Researcher: The target is a type II toxin-antitoxin system PemK/MazF family toxin from Thomasclavelia ramosa.

Target sequence: MNIKRGEVYYINIENKTNHIQNGHRPYLIVSNNKCNEYSPTLLAVALTTKLKRLEMPTHVEINDLKVKSMALCEQIFTVSRDDICDENYMGTISNKTLHKINIALIESLGIID

Starting nanobody, numbered sequentially along the chain: QVQLQESGGGLVQPGGSLRLSCAASGRLSSRYYVSWFRQAPGKEREFVAVASSTLGSAFYADSVQGRFTVSRDDAKNTVYLQMNSLKPEDTAVYYCAISELSGGKPPKEYWGQGTQVTVSS

A model of the two together, with the target as the first chain:
Amino acid sequence: MNIKRGEVYYINIENKTNHIQNGHRPYLIVSNNKCNEYSPTLLAVALTTKLKRLEMPTHVEINDLKVKSMALCEQIFTVSRDDICDENYMGTISNKTLHKINIALIESLGIID
Amino acid sequence: QVQLQESGGGLVQPGGSLRLSCAASGRLSSRYYVSWFRQAPGKEREFVAVASSTLGSAFYADSVQGRFTVSRDDAKNTVYLQMNSLKPEDTAVYYCAISELSGGKPPKEYWGQGTQVTVSS
Repeated sequence: MNIKRGEVYYINIENKTNHIQNGHRPYLIVSNNKCNEYSPTLLAVALTTKLKRLEMPTHVEINDLKVKSMALCEQIFTVSRDDICDENYMGTISNKTLHKINIALIESLGIID
Repeated sequence: QVQLQESGGGLVQPGGSLRLSCAASGRLSSRYYVSWFRQAPGKEREFVAVASSTLGSAFYADSVQGRFTVSRDDAKNTVYLQMNSLKPEDTAVYYCAISELSGGKPPKEYWGQGTQVTVSS
């Protein structure tokens, strides 16, 4: 199974806090493709259909999928490769949207201050 | 509306230097990121560099680290990419992009049209 950066899958991730997305939800793969090819764990950000607080620099509107969504780039998860299934594939975002995701991740992680 | 214009490309021999400019027409907020990308013939567009509007730090692709530097001239509303020790593999069309982070409004993204850099012996 070839998982690529920019692909979106339904994945079930359990969390116990009020401010973190829970349950079976769409996630956008953001780990690099060498990690995606070889690592048992990948990095993903949560997606939501609730388009609130779009002015936040860590929120990215996604129009490239069947359902309009928003990526929450402040919510970065480690996911197991075993939890990612081809049948749960939802699509791949465009390169322009992926660049917006990259900027939002830089902002979220404070990599450039 | 902000428009971007790249300039400073050209033909240079290996080991030479060029400085690319990305001039913004219009006013930008106090917070933005500038990114540089390049695309060689027959290849996908690749990341070169990214810096914040404060230029406190920047991140560079491994292939250009130590050779390329991003800088800014606030008076001219212009961002620069200084390219030193150029190699034939640096041959590409170079693009700048600005991601403007506006409080109270969704972030906006602007792209330039590109400038050609050719490194040839």

Modeller: All the structures and binding outcomes here come from prediction, not measurement.

Researcher: What does T54S/S57R do in the binder's CDR2?

Modeller: Predicted binding is essentially unchanged, so the starting design stays. Serine at 54, like threonine, only grazes target D113. R57 reaches further than S57, resting against target I112 and hydrogen bonding to the backbone of I111 and I112, but these contacts bring no clear gain.

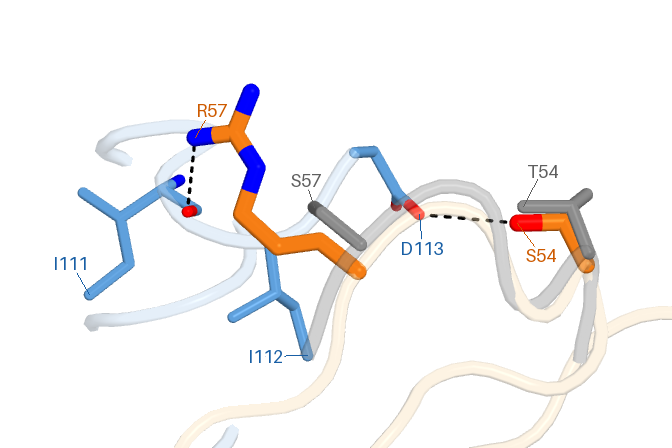
T54S/S57R near target I111, I112 and D113, with old side chains gray, new ones orange and target residues blue. In every panel, a dashed line is a polar contact in that particular model; only those that persist from model to model count as bonds in the text.

Researcher: And Y33E/E109P?

Modeller: Predicted affinity falls sharply, with no reliable pose. In CDR1, Y33 covers target I103, I106 and I112 and hydrogen bonds to E107. Glutamate would put a negative charge beside that greasy patch and its acidic neighbour. In CDR3, proline cannot supply E109's hydrogen bond to target H99. Either loss could be responsible.

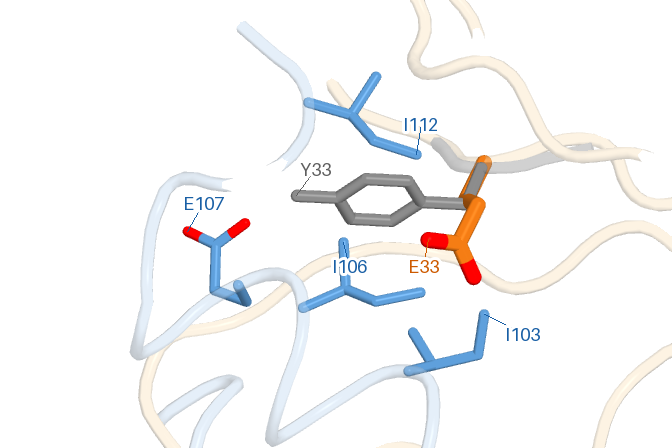
Y33E overlaid on the earlier pose, with target I103, I106, E107 and I112.

Researcher: What about G56R in CDR2 with S102P in CDR3?

Modeller: The variant scores far below the start, and its placement is uncertain. G56 has no steady target contact and S102 only brushes target E55, so contacts explain little. Losing a glycine and adding a proline both restrict the backbone, which may distort the loops.

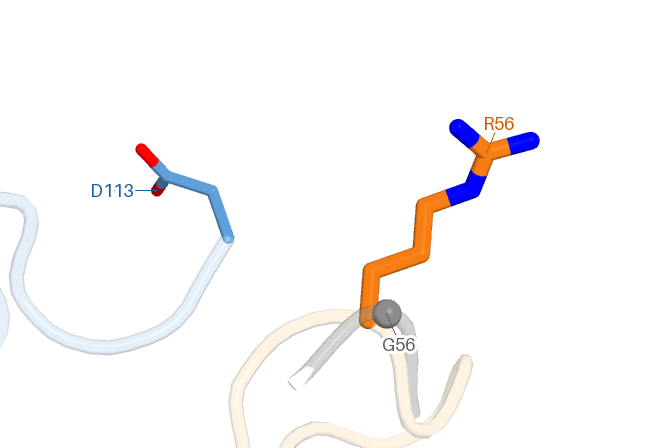
G56R overlaid on the earlier pose, near target D113.

Researcher: How does S52V/F59S fare?

Modeller: It comes out far behind in the prediction, with no dependable binding geometry. Both positions are in CDR2. Serine gives up the ring that F59 lays against target I112, while valine removes a hydroxyl near target D113. Both plausibly suit their surroundings less well.

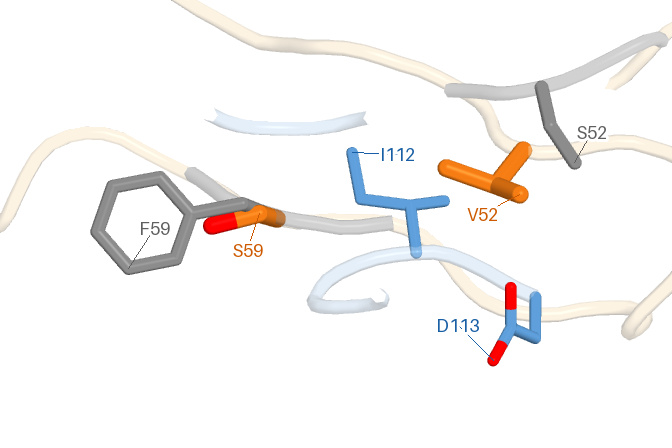
S52V/F59S overlaid on the earlier pose, with target I112 and D113.

Researcher: Suppose G56R and S102P come with two more CDR3 replacements, as G56R/S99T/S102P/K108Y?

Modeller: Predicted binding is again greatly reduced, and no pose is convincing. Binder S99 sits against target I103, while K108 has no steady partner. Since G56R/S102P already does this badly, we learn only that the additions don't rescue it.

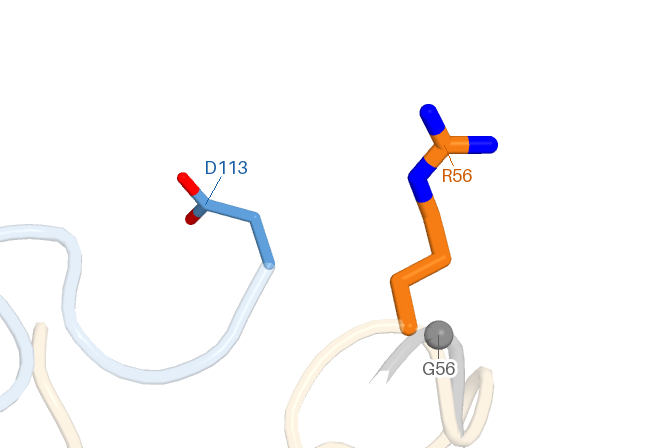
G56R from this variant, overlaid on the earlier pose beside target D113.

Researcher: What happens with V50P/S57E in CDR2?

Modeller: It is expected to hurt badly, leaving the complex ill defined. V50 nestles against target I106 and I112, and proline could disturb the strand that holds it there. S57 lightly contacts target I111 and I112, so glutamate would add negative charge near the target's acidic C-terminus.

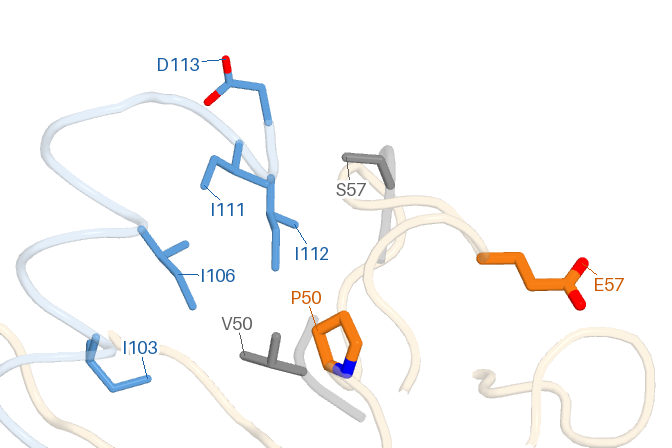
V50P/S57E overlaid on the earlier pose, with target I103, I106 and I111 to D113.

Researcher: And shifting a proline within CDR3, with G103P/P106G?

Modeller: Predicted affinity rises, and this becomes the best design so far. Binder position 103 has no steady contact either way. P106 leans on target L54, whereas G106 skims target M56, P57 and H59, and binder L101 gains contact with target E107. Moving the stiff and flexible points probably lets the loop settle better, though neither replacement can be credited alone.

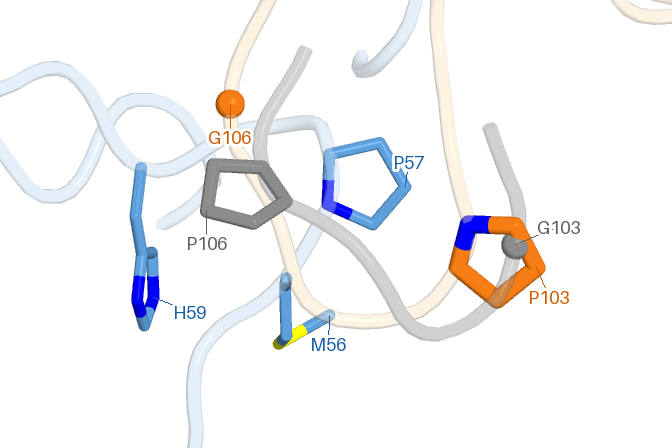
G103P/P106G with the old binder laid onto the new pose, near target M56, P57 and H59.

Researcher: Building on that, what does T54S/G56R/S99I/G106P do?

Modeller: It scores below the best design so far. I99 spreads from target I103 onto H99 and K100, binder E109 gains a salt bridge to K100, and the restored P106 meets target L54 and E55. But R56 only grazes target D113, which loses its hydrogen bond from position 54 and its salt bridge from binder R31. V50 also leaves target I106 and I112. The losses around the target's tail seem to outweigh the gains.

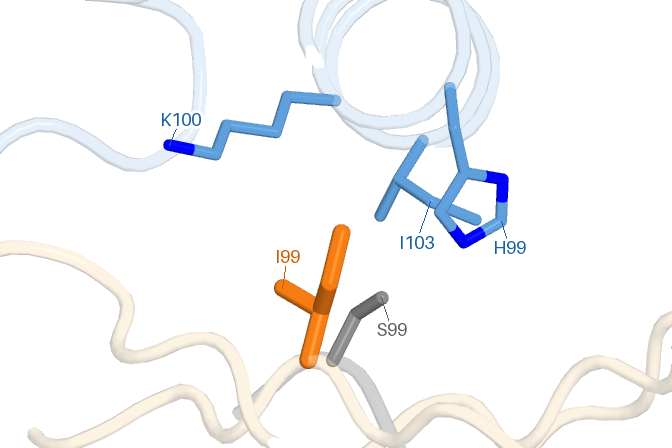
S99I beside target H99, K100 and I103.

Researcher: What about Y33F/S35D/T54Y/G56S?

Modeller: Predicted binding drops steeply, and no pose can be trusted. F33 keeps the ring but lacks the hydroxyl that bonds to target E107. Y54 puts bulk where threonine bonds to target D113, and D35 brings charge near target H99 and I103. G56 has only glancing contacts. The blame cannot be divided.

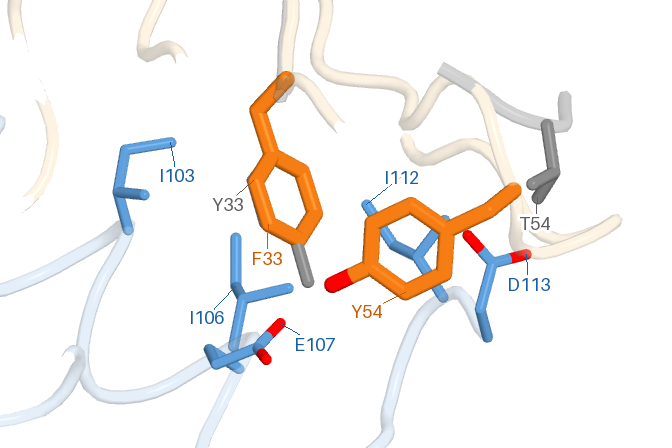
Y33F and T54Y overlaid on the earlier pose, with target I103, I106, E107, I112 and D113.

Researcher: How about S99G/K105D in CDR3?

Modeller: That comes out far behind, without a settled predicted pose. Glycine removes the side chain that meets target I103. Binder K105 lies loosely by target E55, M56 and P57, so aspartate might be repelled by E55.

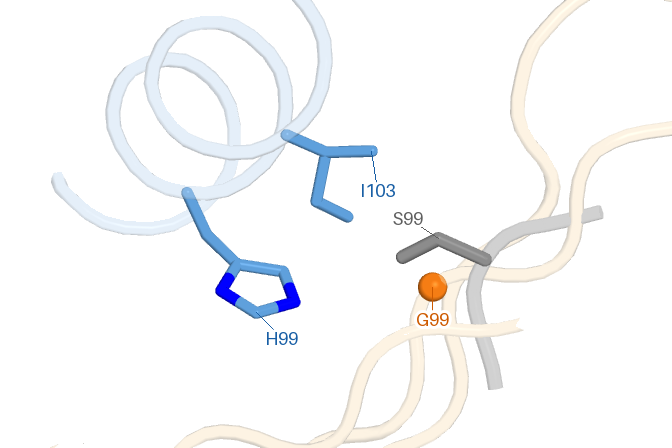
S99G beside target H99 and I103.

Researcher: And R31E/Y33A/L101E/G106L?

Modeller: Predicted affinity falls a long way, and the binder finds no reliable position. R31 in CDR1 forms salt bridges with target E107 and D113, and L101 also rests on E107, so both new glutamates would face like charges. Alanine strips Y33's cover from the target's isoleucines, and L106 replaces the recently introduced glycine. Several causes are plausible.

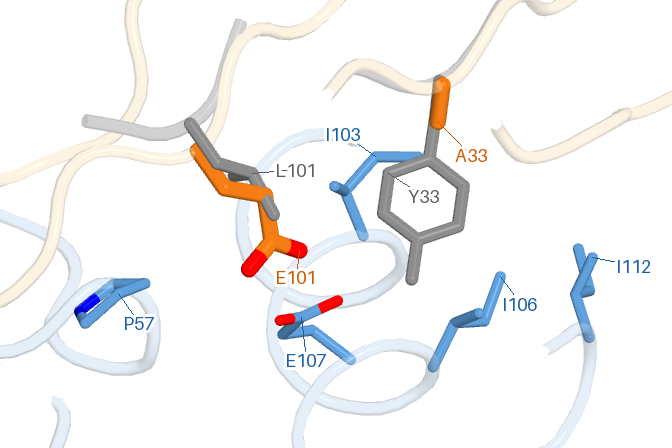
L101E and Y33A overlaid on the earlier pose, with target P57, I103, I106, E107 and I112.

Researcher: What does T54S/S57R/S99V/E109D give?

Modeller: Predicted binding is improved, and all four replacements are carried forward. S54 keeps the hydrogen bond to target D113, and R57 lies against target I112. V99 offers target I103 a nonpolar partner in place of serine. The shorter D109 trades a hydrogen bond to target H99 for a salt bridge with K100. Binder P107 and W111 also gain contact with target P57 and K96, respectively. T54S/S57R was neutral earlier, which points toward the CDR3 pair, although the background differs.

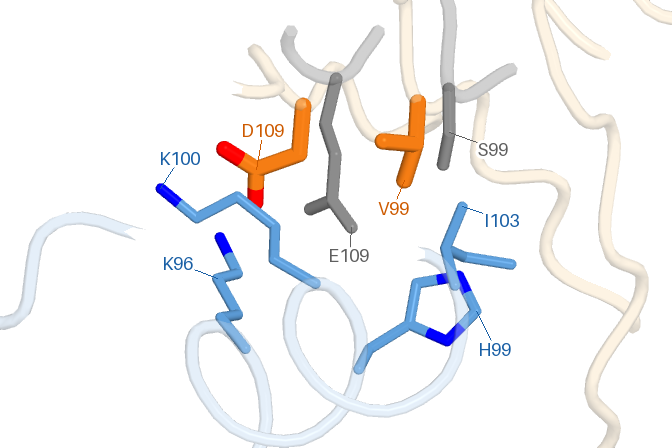
E109D and S99V with target K96, H99, K100 and I103.

Researcher: From there, what about G56R/G106P?

Modeller: This pair is expected to hurt, so it isn't kept. R56 merely brushes target D113, and P106, much like glycine, skims the region around target E55, M56 and H59. Meanwhile, binder R31 loses its salt bridge to D113 and L101 leaves target P57. The cost appears indirect, perhaps through loop shape.

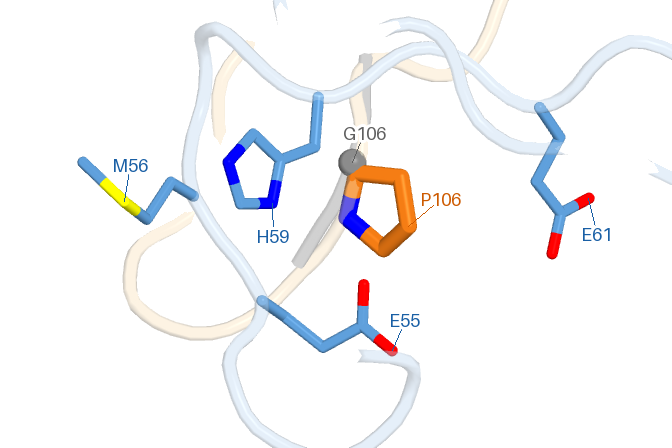
G106P near target E55, M56, H59 and E61.

Researcher: And S35L/V99R?

Modeller: It scores far below the best design so far, with no credible pose. In this background, S35 in CDR1 hydrogen bonds to target H99, which leucine cannot do. Arginine would put a long, charged side chain where valine meets target I103, close to the positive K100.

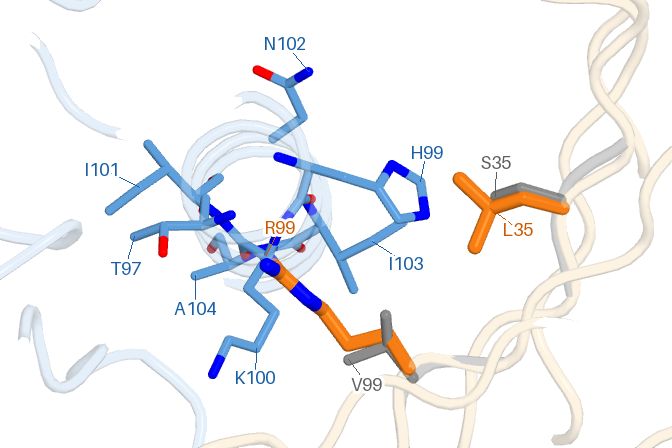
V99R/S35L overlaid on the earlier pose, along the target helix around H99, K100 and I103.

Researcher: How does S35F/G106V compare?

Modeller: Predicted binding is much reduced, and the placement is unreliable. Phenylalanine also forfeits the bond to target H99 and may crowd the helix. Valine could restrict the CDR3 backbone where glycine passes target E55, M56 and H59.

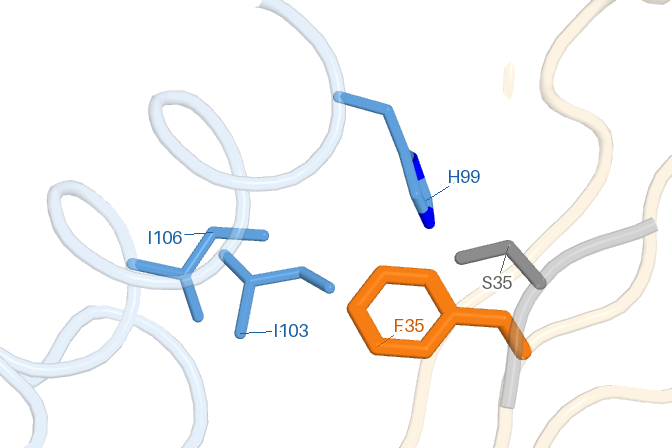
S35F beside target H99, I103 and I106.

Researcher: What about L28T/R57S/V99T/D109E?

Modeller: The variant comes out behind in the prediction. Position 28 in CDR1 makes no steady contact either way, and S57 still meets target I112. T99 stays against target I103 but is more polar than valine. E109 regains the hydrogen bond to target H99 while losing the salt bridge to K100, and binder W111 leaves target K96. This fits a preference for V99 and D109 without isolating either.

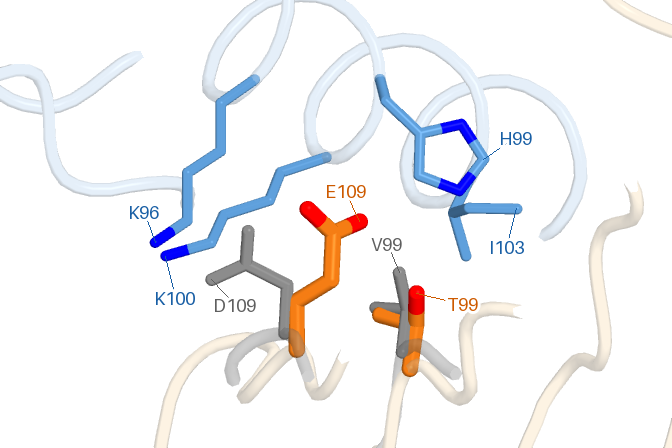
D109E and V99T with target K96, H99, K100 and I103.

Researcher: And S35K/G56Q/V99E/S102N?

Modeller: Predicted affinity falls heavily, with no well-defined complex. Lysine replaces the small serine bonded to target H99, and glutamate sets a charge against target I103. These seem likelier causes than the other two, since G56 has no steady contact and S102 only grazes target P57.

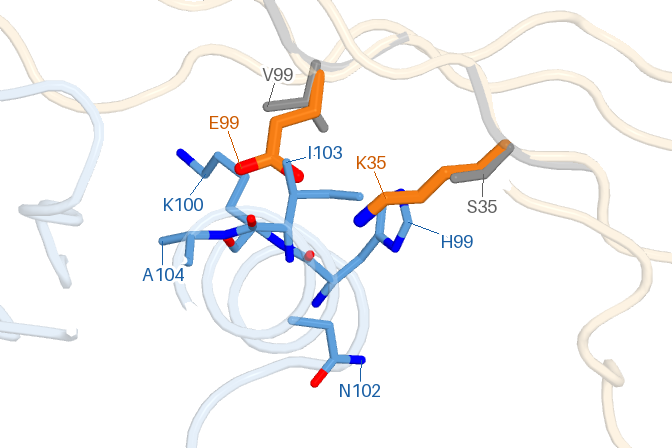
V99E and S35K overlaid on the earlier pose, around target H99, K100 and I103.

Researcher: What does R31D/G104Q do?

Modeller: It is expected to hurt severely, and the pose becomes uncertain. Aspartate would turn R31's salt bridges with target E107 and D113 into repulsion. That is the readiest explanation, though glutamine may also alter CDR3 where G104 brushes target E55.

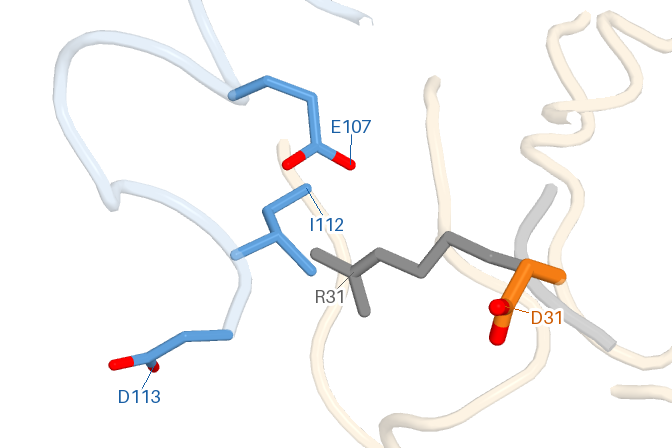
R31D with target E107, I112 and D113.

Researcher: And L55F/G56K in CDR2?

Modeller: Predicted affinity rises, and both replacements are kept. Neither position has a steady target contact before or after, so contacts don't explain the gain. Lysine might complement the acidic tail from a distance, but arginine here appeared only in variants that fell behind, always with other replacements. A change in loop shape is also possible.

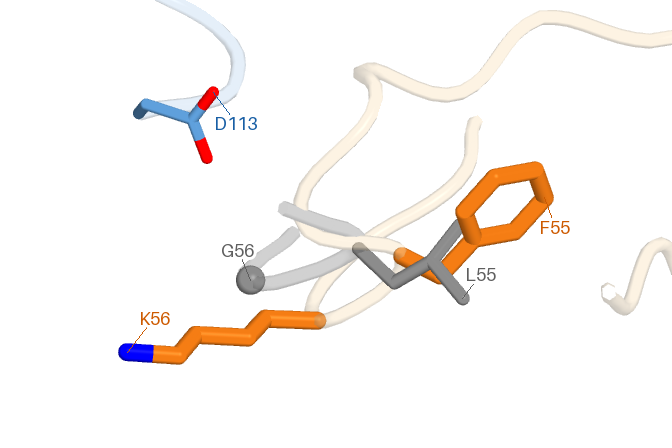
L55F/G56K near target D113.

Researcher: Which design is best overall?

Modeller: That last one, which carries T54S/L55F/G56K/S57R/S99V/G103P/P106G/E109D. It scores far above the start, and its interface is predicted with confidence.

Final sequence: QVQLQESGGGLVQPGGSLRLSCAASGRLSSRYYVSWFRQAPGKEREFVAVASSSFKRAFYADSVQGRFTVSRDDAKNTVYLQMNSLKPEDTAVYYCAIVELSPGKGPKDYWGQGTQVTVSS

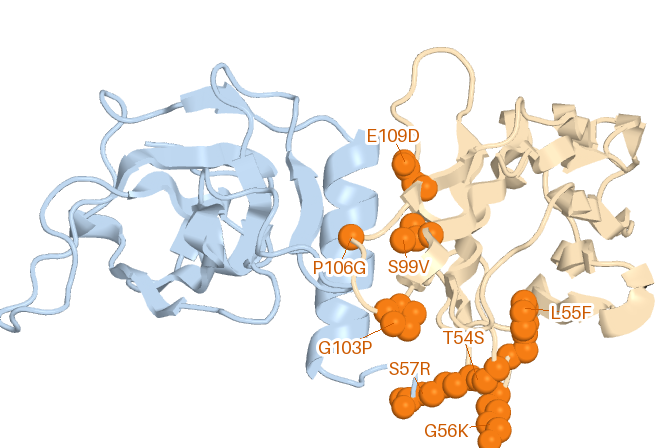
The final complex, with the target pale blue, the binder pale orange and side chains that differ from the start as orange spheres.

Researcher: So what does this target want from a binder?

Modeller: The predictions favor nonpolar cover for the isoleucines of its helix and tail. Binder Y33 spans target I103, I106 and I112, V99 meets I103, V50 meets I112 and F59 meets I111. The neighbouring acids suit positive charge and hydroxyls: R31 pairs with target E107 and D113, Y33 bonds to E107, and S52 and S54 bond to D113. R57 adds a bond to the backbone of target I111.

Earlier along the helix, they favor a small polar S35 bonded to target H99, the framework aromatics F37 against H99 and W111 against H99 and K96, and a short acidic D109 for target K100. In CDR3, binder L101 and P107 rest on target P57, with proline at 103 and glycine at 106 apparently helping to shape the loop.

The predictions argue against acids at binder 31 or 33, losing the ring at 33 or 59, bulk or charge at 35, charge or glycine at 99, and replacing G106. Each of these came with other replacements, so they are patterns and not isolated effects.